# Design review: a nanobody against ATP phosphoribosyltransferase

The nanobody covers a patch of Lactobacillaceae ATP phosphoribosyltransferase where β-strands present hydrophobic side chains, bordered by a helix and by loops carrying polar and charged groups.

Target sequence: ILVNIESYKKCSSAISLQGREKSVRKSSIRANYALPAVGAALGVDNLMDLSRSREDDQPVTFVLAKGRVADAVLPILKQAGVDVSSLDDRQRRLIFQSDNKQLAFILVKSQDVVKYLDRGIGDVGIVGSDVLAELDQFTHYNMLDLKTGQAKFILASLPTWNMSRTDRKKIATKYPQVTKRYFEAKGEDVEMIKLEGSVELAPLTGLADAIVDLTETGRTLAENHLQIFEDISTISTRLVVTPNALRRHEEVIKQLLQSLQTQLVKGEKYDN

Starting nanobody: EVQLVESGGGLVQAGGSLRLSCVASGITDELDFLAWYRQPPGNERDWVATIFFRRIAYADSVKGRFTVSRDNAKNTLYLQMNSLEPEDTATYYCWDFDNEIWGQGTLVTVSS

Predicted starting complex, target first:
């Protein structure tokens, strides 16, 4: 059984802003696993059989960002053999168990996924890397890119904006930590204005000179008469794991990652 | 419909103890998905402790001093608070994760 060493390395806050200036990206998170030929049917039953010998008698607990992230990832988990059938009729519920009660699922707001992992309630987190990038510290392992929820951070403003002015820029954003790191890497000091939402309105109303925000296609920006001035970074939905879960459930988590990697490769070939 | 009613708050001297109760009506299963939060005067609500299935987790500021327990027969979650400090002064709330509802709160005042 092979383990992808790069997937096992800590994804810590010690991965510093200094790494950005080297222009060398870390190795791809696409793991090179020596996978068995068979994927989906092994995953669910084998995962739960291995975990049944654990003394804590606690289900392996997934914490998923609710809404679009969960909607996109649940089919991927299903194809990988994870029993997600209890989430087929969610109604207003946020907590679910698999039929054999060896797995649990919690749907939470994106910004809360890491909190539930930090509190020791969850074992596996499913969350956008925009949330991870906004954290000051992150002590869990970023194990897999699920290839969904793709977007990018961008710098945008009115087409008439003069980005080259020497005046201190006012930047409105929902993501002050991402914004701060971006401008610090450029050697630029900016005034940040944190907004909870409707960031696109800031240049239009004069609240800020420009924004740092997420975009998928640029359509919302264009509809608000905004232009992209710089692409900052890309984001996608990530699977993260706590150190405790790796210690307690190592074989279960390895099998899950292998099954997911197999399904993600199959999806790429068929979509051609 | 799920309702949460906290009780047991009051005035206590520093170093003292107090037990809070959260009666959860409308929950027909085990009390597996509840939490305690607190709101100090003039501040936002802070997480205190969570019960999630068999896991009980505590905020660092209360570990070793506070203990969560439950009595499913009475549909009641408890928070035993020992070695109380003035900074523990707050309105304490019960939270139901699955239904996203709060209780009305119970005030705890710790005097020096």
């Amino acid at each position: 059984i092979l383990v992808n060493i790069e997937s096992y390395k800590k994804c810590s806050s010690a991965i510093s802003l200094q790494g950005r200036e080297k222009s060398v990206r870390k190795s791809s998170i696409r793991a090179n696993y020596a996978l068995p030929a068979v994927g989906a049917a092994l995953g669910v039953d084998n995962l739960m059989d291995l975990s049944r010998s654990r003394e804590d008698d606690q289900p392996v607990t997934f914490v998923l960002a609710k809404g679009r992230v969960a909607d996109a990832v649940l089919p991927i988990l299903k194809q990988a053999g994870v029993d997600v059938s209890s989430l087929d009729d969610r109604q207003r519920r946020l907590i679910f168990q698999s039929d054999n009660k060896q797995l649990a699922f919690i749907l939470v707001k994106s910004q809360d996924v890491v909190k539930y992992l930090d509190r020791g309630i969850g074992d596996v987190g499913i969350v956008g890397s925009d949330v991870l990038a906004e954290l000051d510290q992150f002590t869990h392992y970023n194990m897999l890119d699920l290839k969904t929820g793709q977007a990018k951070f961008i710098l945008a403003s009115l087409p008439t904006w003069n980005m080259s002015r020497t005046d201190r820029k006012k930047i409105a954003t929902k993501y002050p930590q991402v914004t701060k790191r971006y401008f610090e890497a450029k050697g630029e000091d900016v005034e940040m204005i944190k907004l909870e939402g409707s960031v696109e309105l800031a240049p239009l109303t004069g609240l800020a000179d420009a924004i740092v925000d997420l975009t998928e296609t640029g359509r919302t920006l264009a509809e608000n008469h905004l232009q992209i001035f710089e692409d900052i970074s890309t984001i996608s939905t990530r699977l993260v794991v706590t150190p405790n879960a790796l210690r307690r459930h190592e074989e279960v988590i390895k099998q899950l990652l292998q099954s997911l990697q197999t399904q993600l490769v199959k999806g790429e070939k068929y979509d051609n | 419909e799920v309702q949460l009613v906290e009780s047991g708050g009051g005035l206590v001297q520093a170093g003292g103890s107090l037990r809070l109760s959260c009666v959860a009506s409308g929950i027909t299963d085990e009390l597996d998905f509840l939490a305690w939060y607190r709101q100090p005067p003039g501040n936002e609500r802070d997480w205190v402790a969570t019960i999630f299935f068999r896991r009980i987790a505590y905020a660092d500021s209360v570990k070793g001093r506070f203990t969560v327990s439950r009595d499913n027969a009475k549909n009641t979650l408890y928070l035993q608070m020992n070695s109380l400090e003035p900074e523990d002064t707050a309105t304490y709330y019960c939270w139901d994760f699955d239904n996203e509802i709060w209780g009305q709160g119970t005030l705890v005042t710790v005097s020096s």

All structures and outcomes here are computed, with each effect judged by comparing predicted interfaces rather than by experiment. Numbering runs sequentially along each chain, without an antibody scheme. Every change is made to the binder and compared with the parent, the best design so far.

## Trial 1: Thr50→Val/Arg55→Ala

Thr50→Val/Arg55→Ala, in CDR2, is predicted to weaken binding greatly. In the parent, both residues touch target Ile121. Arg55 also hydrogen-bonds to the backbone of target Gly120 and Ile121 and forms a salt bridge with Asp123. The variant cannot be placed reliably. Losing that polar network is a plausible cause, although neither change is tested alone.

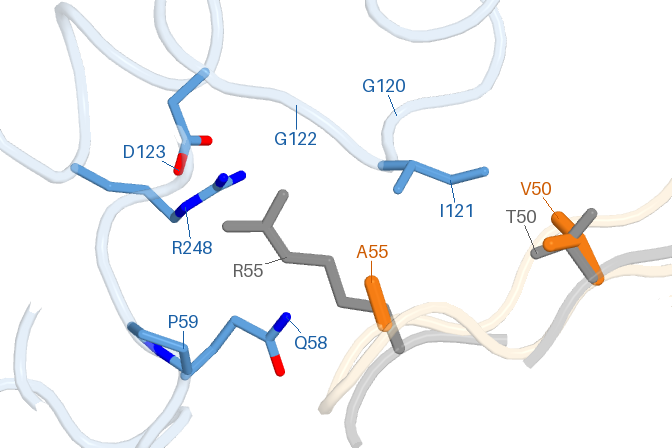
Thr50→Val/Arg55→Ala is overlaid on the parent's pose near target Gly120, Ile121 and Asp123, with old side chains gray, new ones orange and target residues blue. These views use one predicted model apiece and draw its polar contacts as dashes; a bond that most other predictions lack is treated as absent in the text.

## Trial 2: Phe53→Leu

Phe53→Leu is computed to be favorable and is carried forward. This CDR2 phenylalanine lies against target Pro59, Gln97 and Ala104, and leucine keeps the first two contacts. The binder shifts, and its framework Tyr37 gains a hydrogen bond to target Arg119. The smaller side chain may let the wider interface settle better.

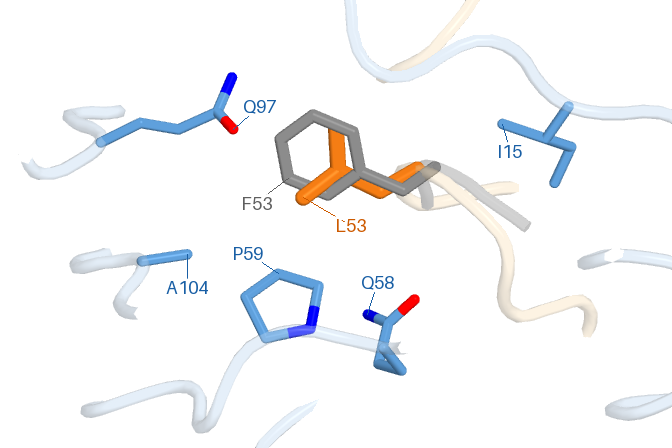
Phe53→Leu is shown near target Pro59, Gln97 and Ala104, with the old binder overlaid on the new pose.

## Trial 3: Arg54→Tyr/Tyr58→Phe

The CDR2 pair Arg54→Tyr/Tyr58→Phe is computed to be strongly unfavorable. Binder Arg54 makes a salt bridge with target Asp57 and a backbone hydrogen bond to target Gln58, while binder Tyr58 has no lasting contact. No dependable pose emerges for the variant. Position 54 is the likelier cause, but the paired changes leave that open.

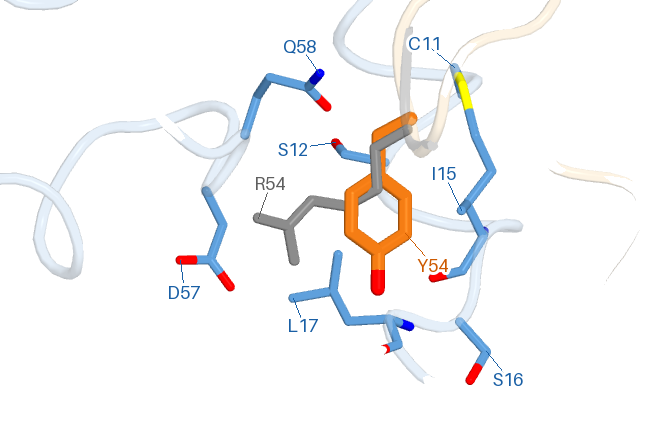
Arg54→Tyr is superimposed on the parent's pose beside target Asp57 and Gln58.

## Trial 4: Asp29→Glu

Asp29→Glu leaves predicted binding about the same, so the parent stays. Neither acid holds a steady contact from this CDR1 position. The pose moves and binder Phe97 picks up a contact with target Ile95, without a net benefit.

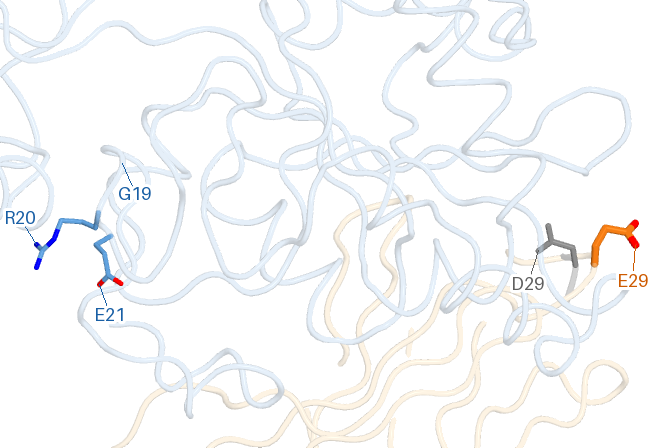
Asp29→Glu is shown with target Gly19, Arg20 and Glu21.

## Trial 5: Arg54→Phe

On its own, Arg54→Phe is predicted to weaken binding sharply. Phenylalanine cannot replace the salt bridge to target Asp57, and the complex no longer takes a credible pose. Together with trial 3, this suggests that a bulky aromatic ring suits this polar edge poorly.

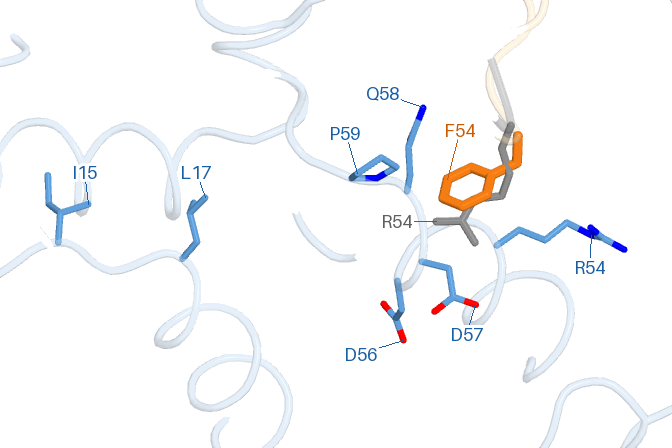
Arg54→Phe appears near target Asp56, Asp57, Gln58 and Pro59.

## Trial 6: Phe52→Tyr/Arg54→Thr

Phe52→Tyr/Arg54→Thr is predicted to strengthen binding, and the variant becomes the parent. Binder Phe52 rests on target Thr61, Ile95 and Ile121. Tyrosine trades Ile95 for Ile106 and adds a hydrogen bond to Thr61. Binder Thr54 gives up the salt bridge to target Asp57 but hydrogen-bonds to Gln58, so a positive charge is not essential here.

As the pose shifts, binder Phe33 gains contacts with target Ile106, Tyr116 and Ile121. Binder Tyr37 loses its bond to target Arg119, and binder Phe97 leaves target Tyr116. The improvement cannot be assigned to either change alone.

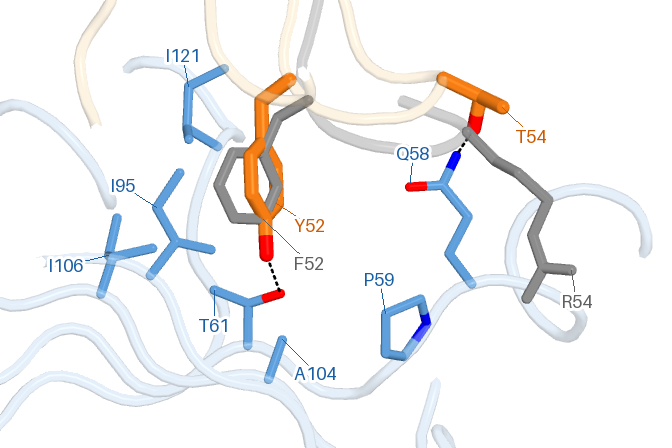
Phe52→Tyr/Arg54→Thr is shown with target Gln58, Thr61, Ile106 and Ile121.

## Trial 7: Trp95→Tyr

In CDR3, Trp95→Tyr is computed to be highly unfavorable. The tryptophan only grazes target Tyr116, yet the variant has no reliable placement. So slight a contact does not explain the result. The large ring may instead support the binder's own loop structure.

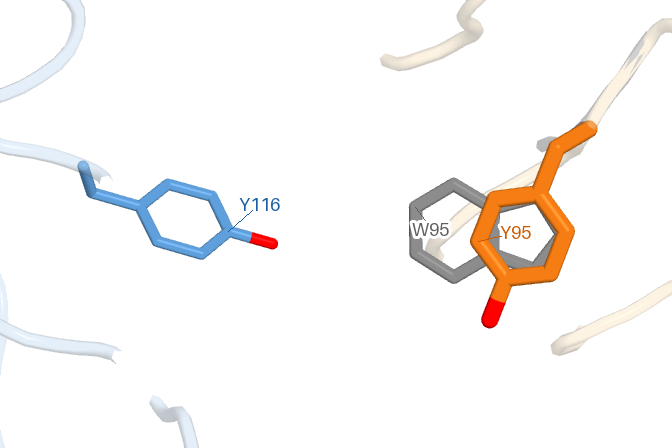
Trp95→Tyr is shown beside target Tyr116.

## Trial 8: Asp98→Glu

The computed effect of Asp98→Glu is roughly neutral, and the change is not kept. Either acid at this CDR3 position hydrogen-bonds to the backbone of target Leu94 and Ile95 and sits against Ile95. The site appears to tolerate extra length when the carboxylate remains.

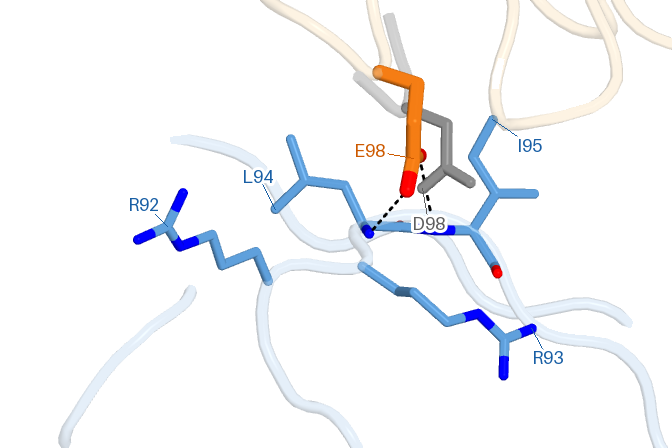
Asp98→Glu appears alongside target Arg93, Leu94 and Ile95.

## Trial 9: Thr54→Pro/Asp98→Trp

Predicted binding weakens greatly with Thr54→Pro/Asp98→Trp. In the parent, Thr54 hydrogen-bonds to target Gln58, and Asp98 to the backbone of target Leu94 and Ile95. Proline removes a hydroxyl and constrains the loop, while tryptophan replaces a small acid with a large ring. Either could explain why no trustworthy pose results.

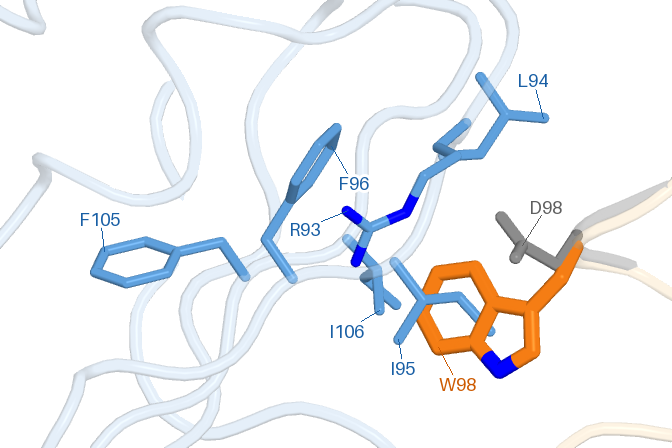
Asp98→Trp is overlaid on the parent's pose near target Leu94, Ile95 and Phe96.

## Trial 10: Thr54→Ser/Asp98→Met

Thr54→Ser/Asp98→Met is computed to be very unfavorable, and the binder's placement becomes uncertain. Serine retains a hydroxyl that could reach target Gln58, whereas methionine is a poor partner for the backbone of target Leu94 and Ile95. Read with trials 8 and 9, this points toward a need for the carboxylate at binder position 98, though no trial removes it alone.

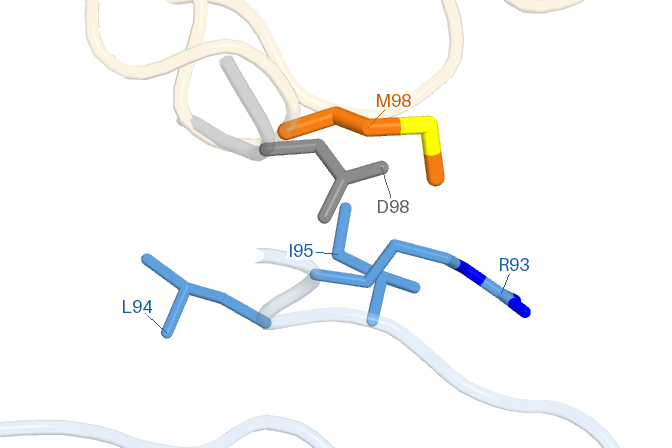
Asp98→Met is superimposed on the parent's pose beside target Arg93, Leu94 and Ile95.

## Trial 11: Asp29→Glu

On the current parent, Asp29→Glu makes essentially no difference to predicted binding. Neither side chain engages the target consistently, as in trial 4, and aspartate stays.

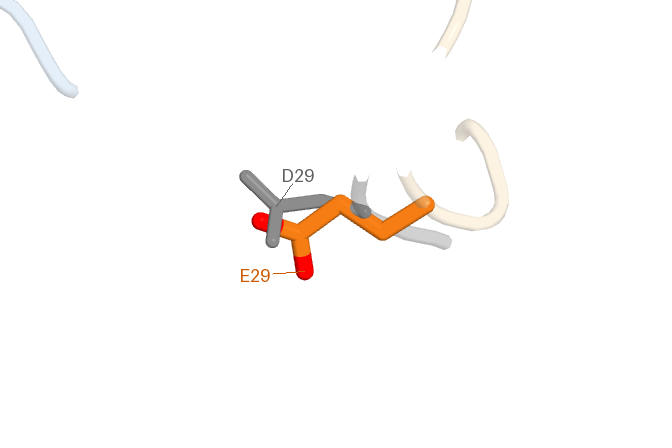
Asp29→Glu is shown with no target residue close enough to draw.

## Trial 12: Phe33→Tyr

Phe33→Tyr, in CDR1, is predicted to weaken binding. Phenylalanine touches target Ile95, Ile106, Tyr116 and Ile121, but tyrosine keeps only Ile95. Its hydroxyl probably fits poorly in this largely nonpolar space.

Elsewhere, binder Arg55 loses its hydrogen bond to the backbone of target Pro59 and its packing against Ile121, and binder Phe97 leaves target Leu94. Binder Asp98 gains a salt bridge to target Arg93 and a backbone-to-backbone bond with Leu94, which apparently do not compensate.

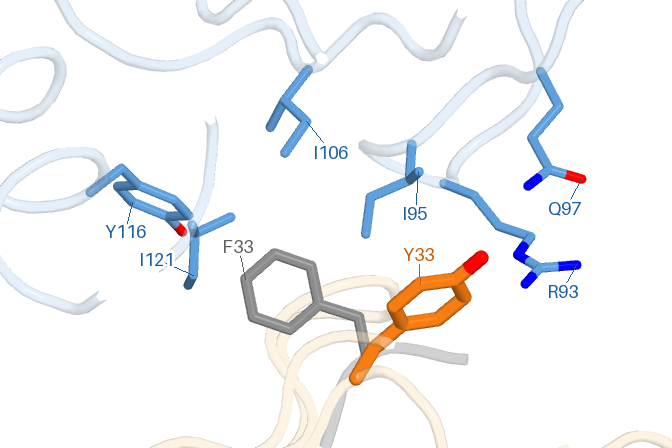
Phe33→Tyr is shown among target Ile95, Ile106, Tyr116 and Ile121.

## Trial 13: Glu100→Leu

Glu100→Leu is computed to be unfavorable by a wide margin. This CDR3 glutamate lies against target Leu94, yet a hydrophobic replacement yields no convincing pose. That contact alone does not explain the loss. Charge may matter, since the glutamate pairs with target Lys66 in the starting design.

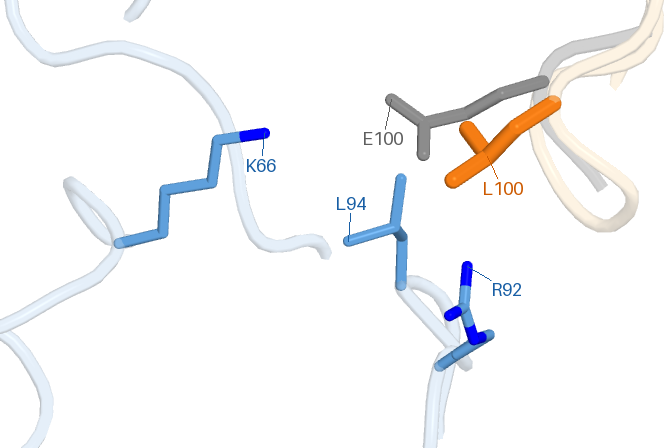
Glu100→Leu is overlaid on the parent's pose near target Lys66, Arg92 and Leu94.

## Trial 14: Phe33→Met

Phe33→Met is predicted to strengthen binding and is kept. Methionine preserves the contacts with target Ile95, Ile106, Tyr116 and Ile121. Binder Asp32 now reaches target Ile95, and binder Phe97 returns to target Tyr116. A flexible, nonpolar chain may fill this space while accommodating its neighbors better than either aromatic ring does.

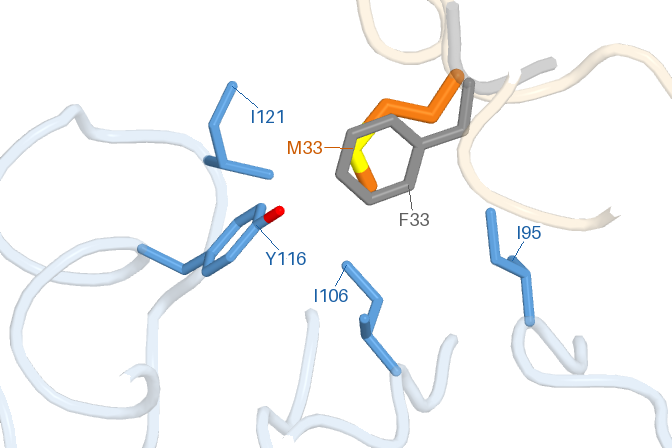
Phe33→Met is shown among target Ile95, Ile106, Tyr116 and Ile121.

## The resulting design: Phe33→Met/Phe52→Tyr/Phe53→Leu/Arg54→Thr

The best design carries the changes from trials 2, 6 and 14. It is computed to be far more favorable than the start, with a confidently modelled interface.

Final nanobody: EVQLVESGGGLVQAGGSLRLSCVASGITDELDMLAWYRQPPGNERDWVATIYLTRIAYADSVKGRFTVSRDNAKNTLYLQMNSLEPEDTATYYCWDFDNEIWGQGTLVTVSS

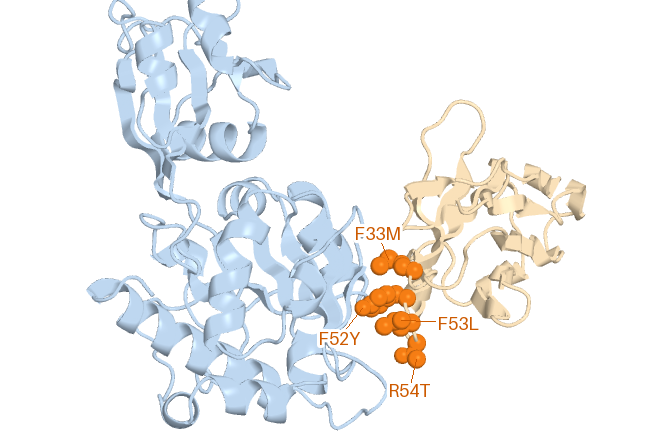
The final complex shows the target in pale blue and the binder in pale orange, with side chains that differ from the start as orange spheres.

## What this target wants from a binder

The predictions favor nonpolar coverage of target Ile95, Ile106, Tyr116 and Ile121. Binder Met33 spans this patch, flanked by the rings of Phe97 and Tyr52, the latter also hydrogen-bonding to target Thr61. Beside target Pro59, leucine is favored over phenylalanine at binder position 53.

Around that center, the favored designs keep polar partners: binder Thr54 for target Gln58, binder Arg55 for target Asp123 and the nearby backbone, and either acid at binder position 98 for the backbone of target Leu94 and Ile95. The case for needing these rests partly on paired changes. Binder Trp95 and Glu100 are worth retaining despite their modest contacts, while lengthening Asp29 offers no computed gain.

The predictions disfavor aromatic rings at binder position 54, tyrosine at 33 or 95, leucine at 100 and, less certainly, nonpolar replacements at 55 and 98.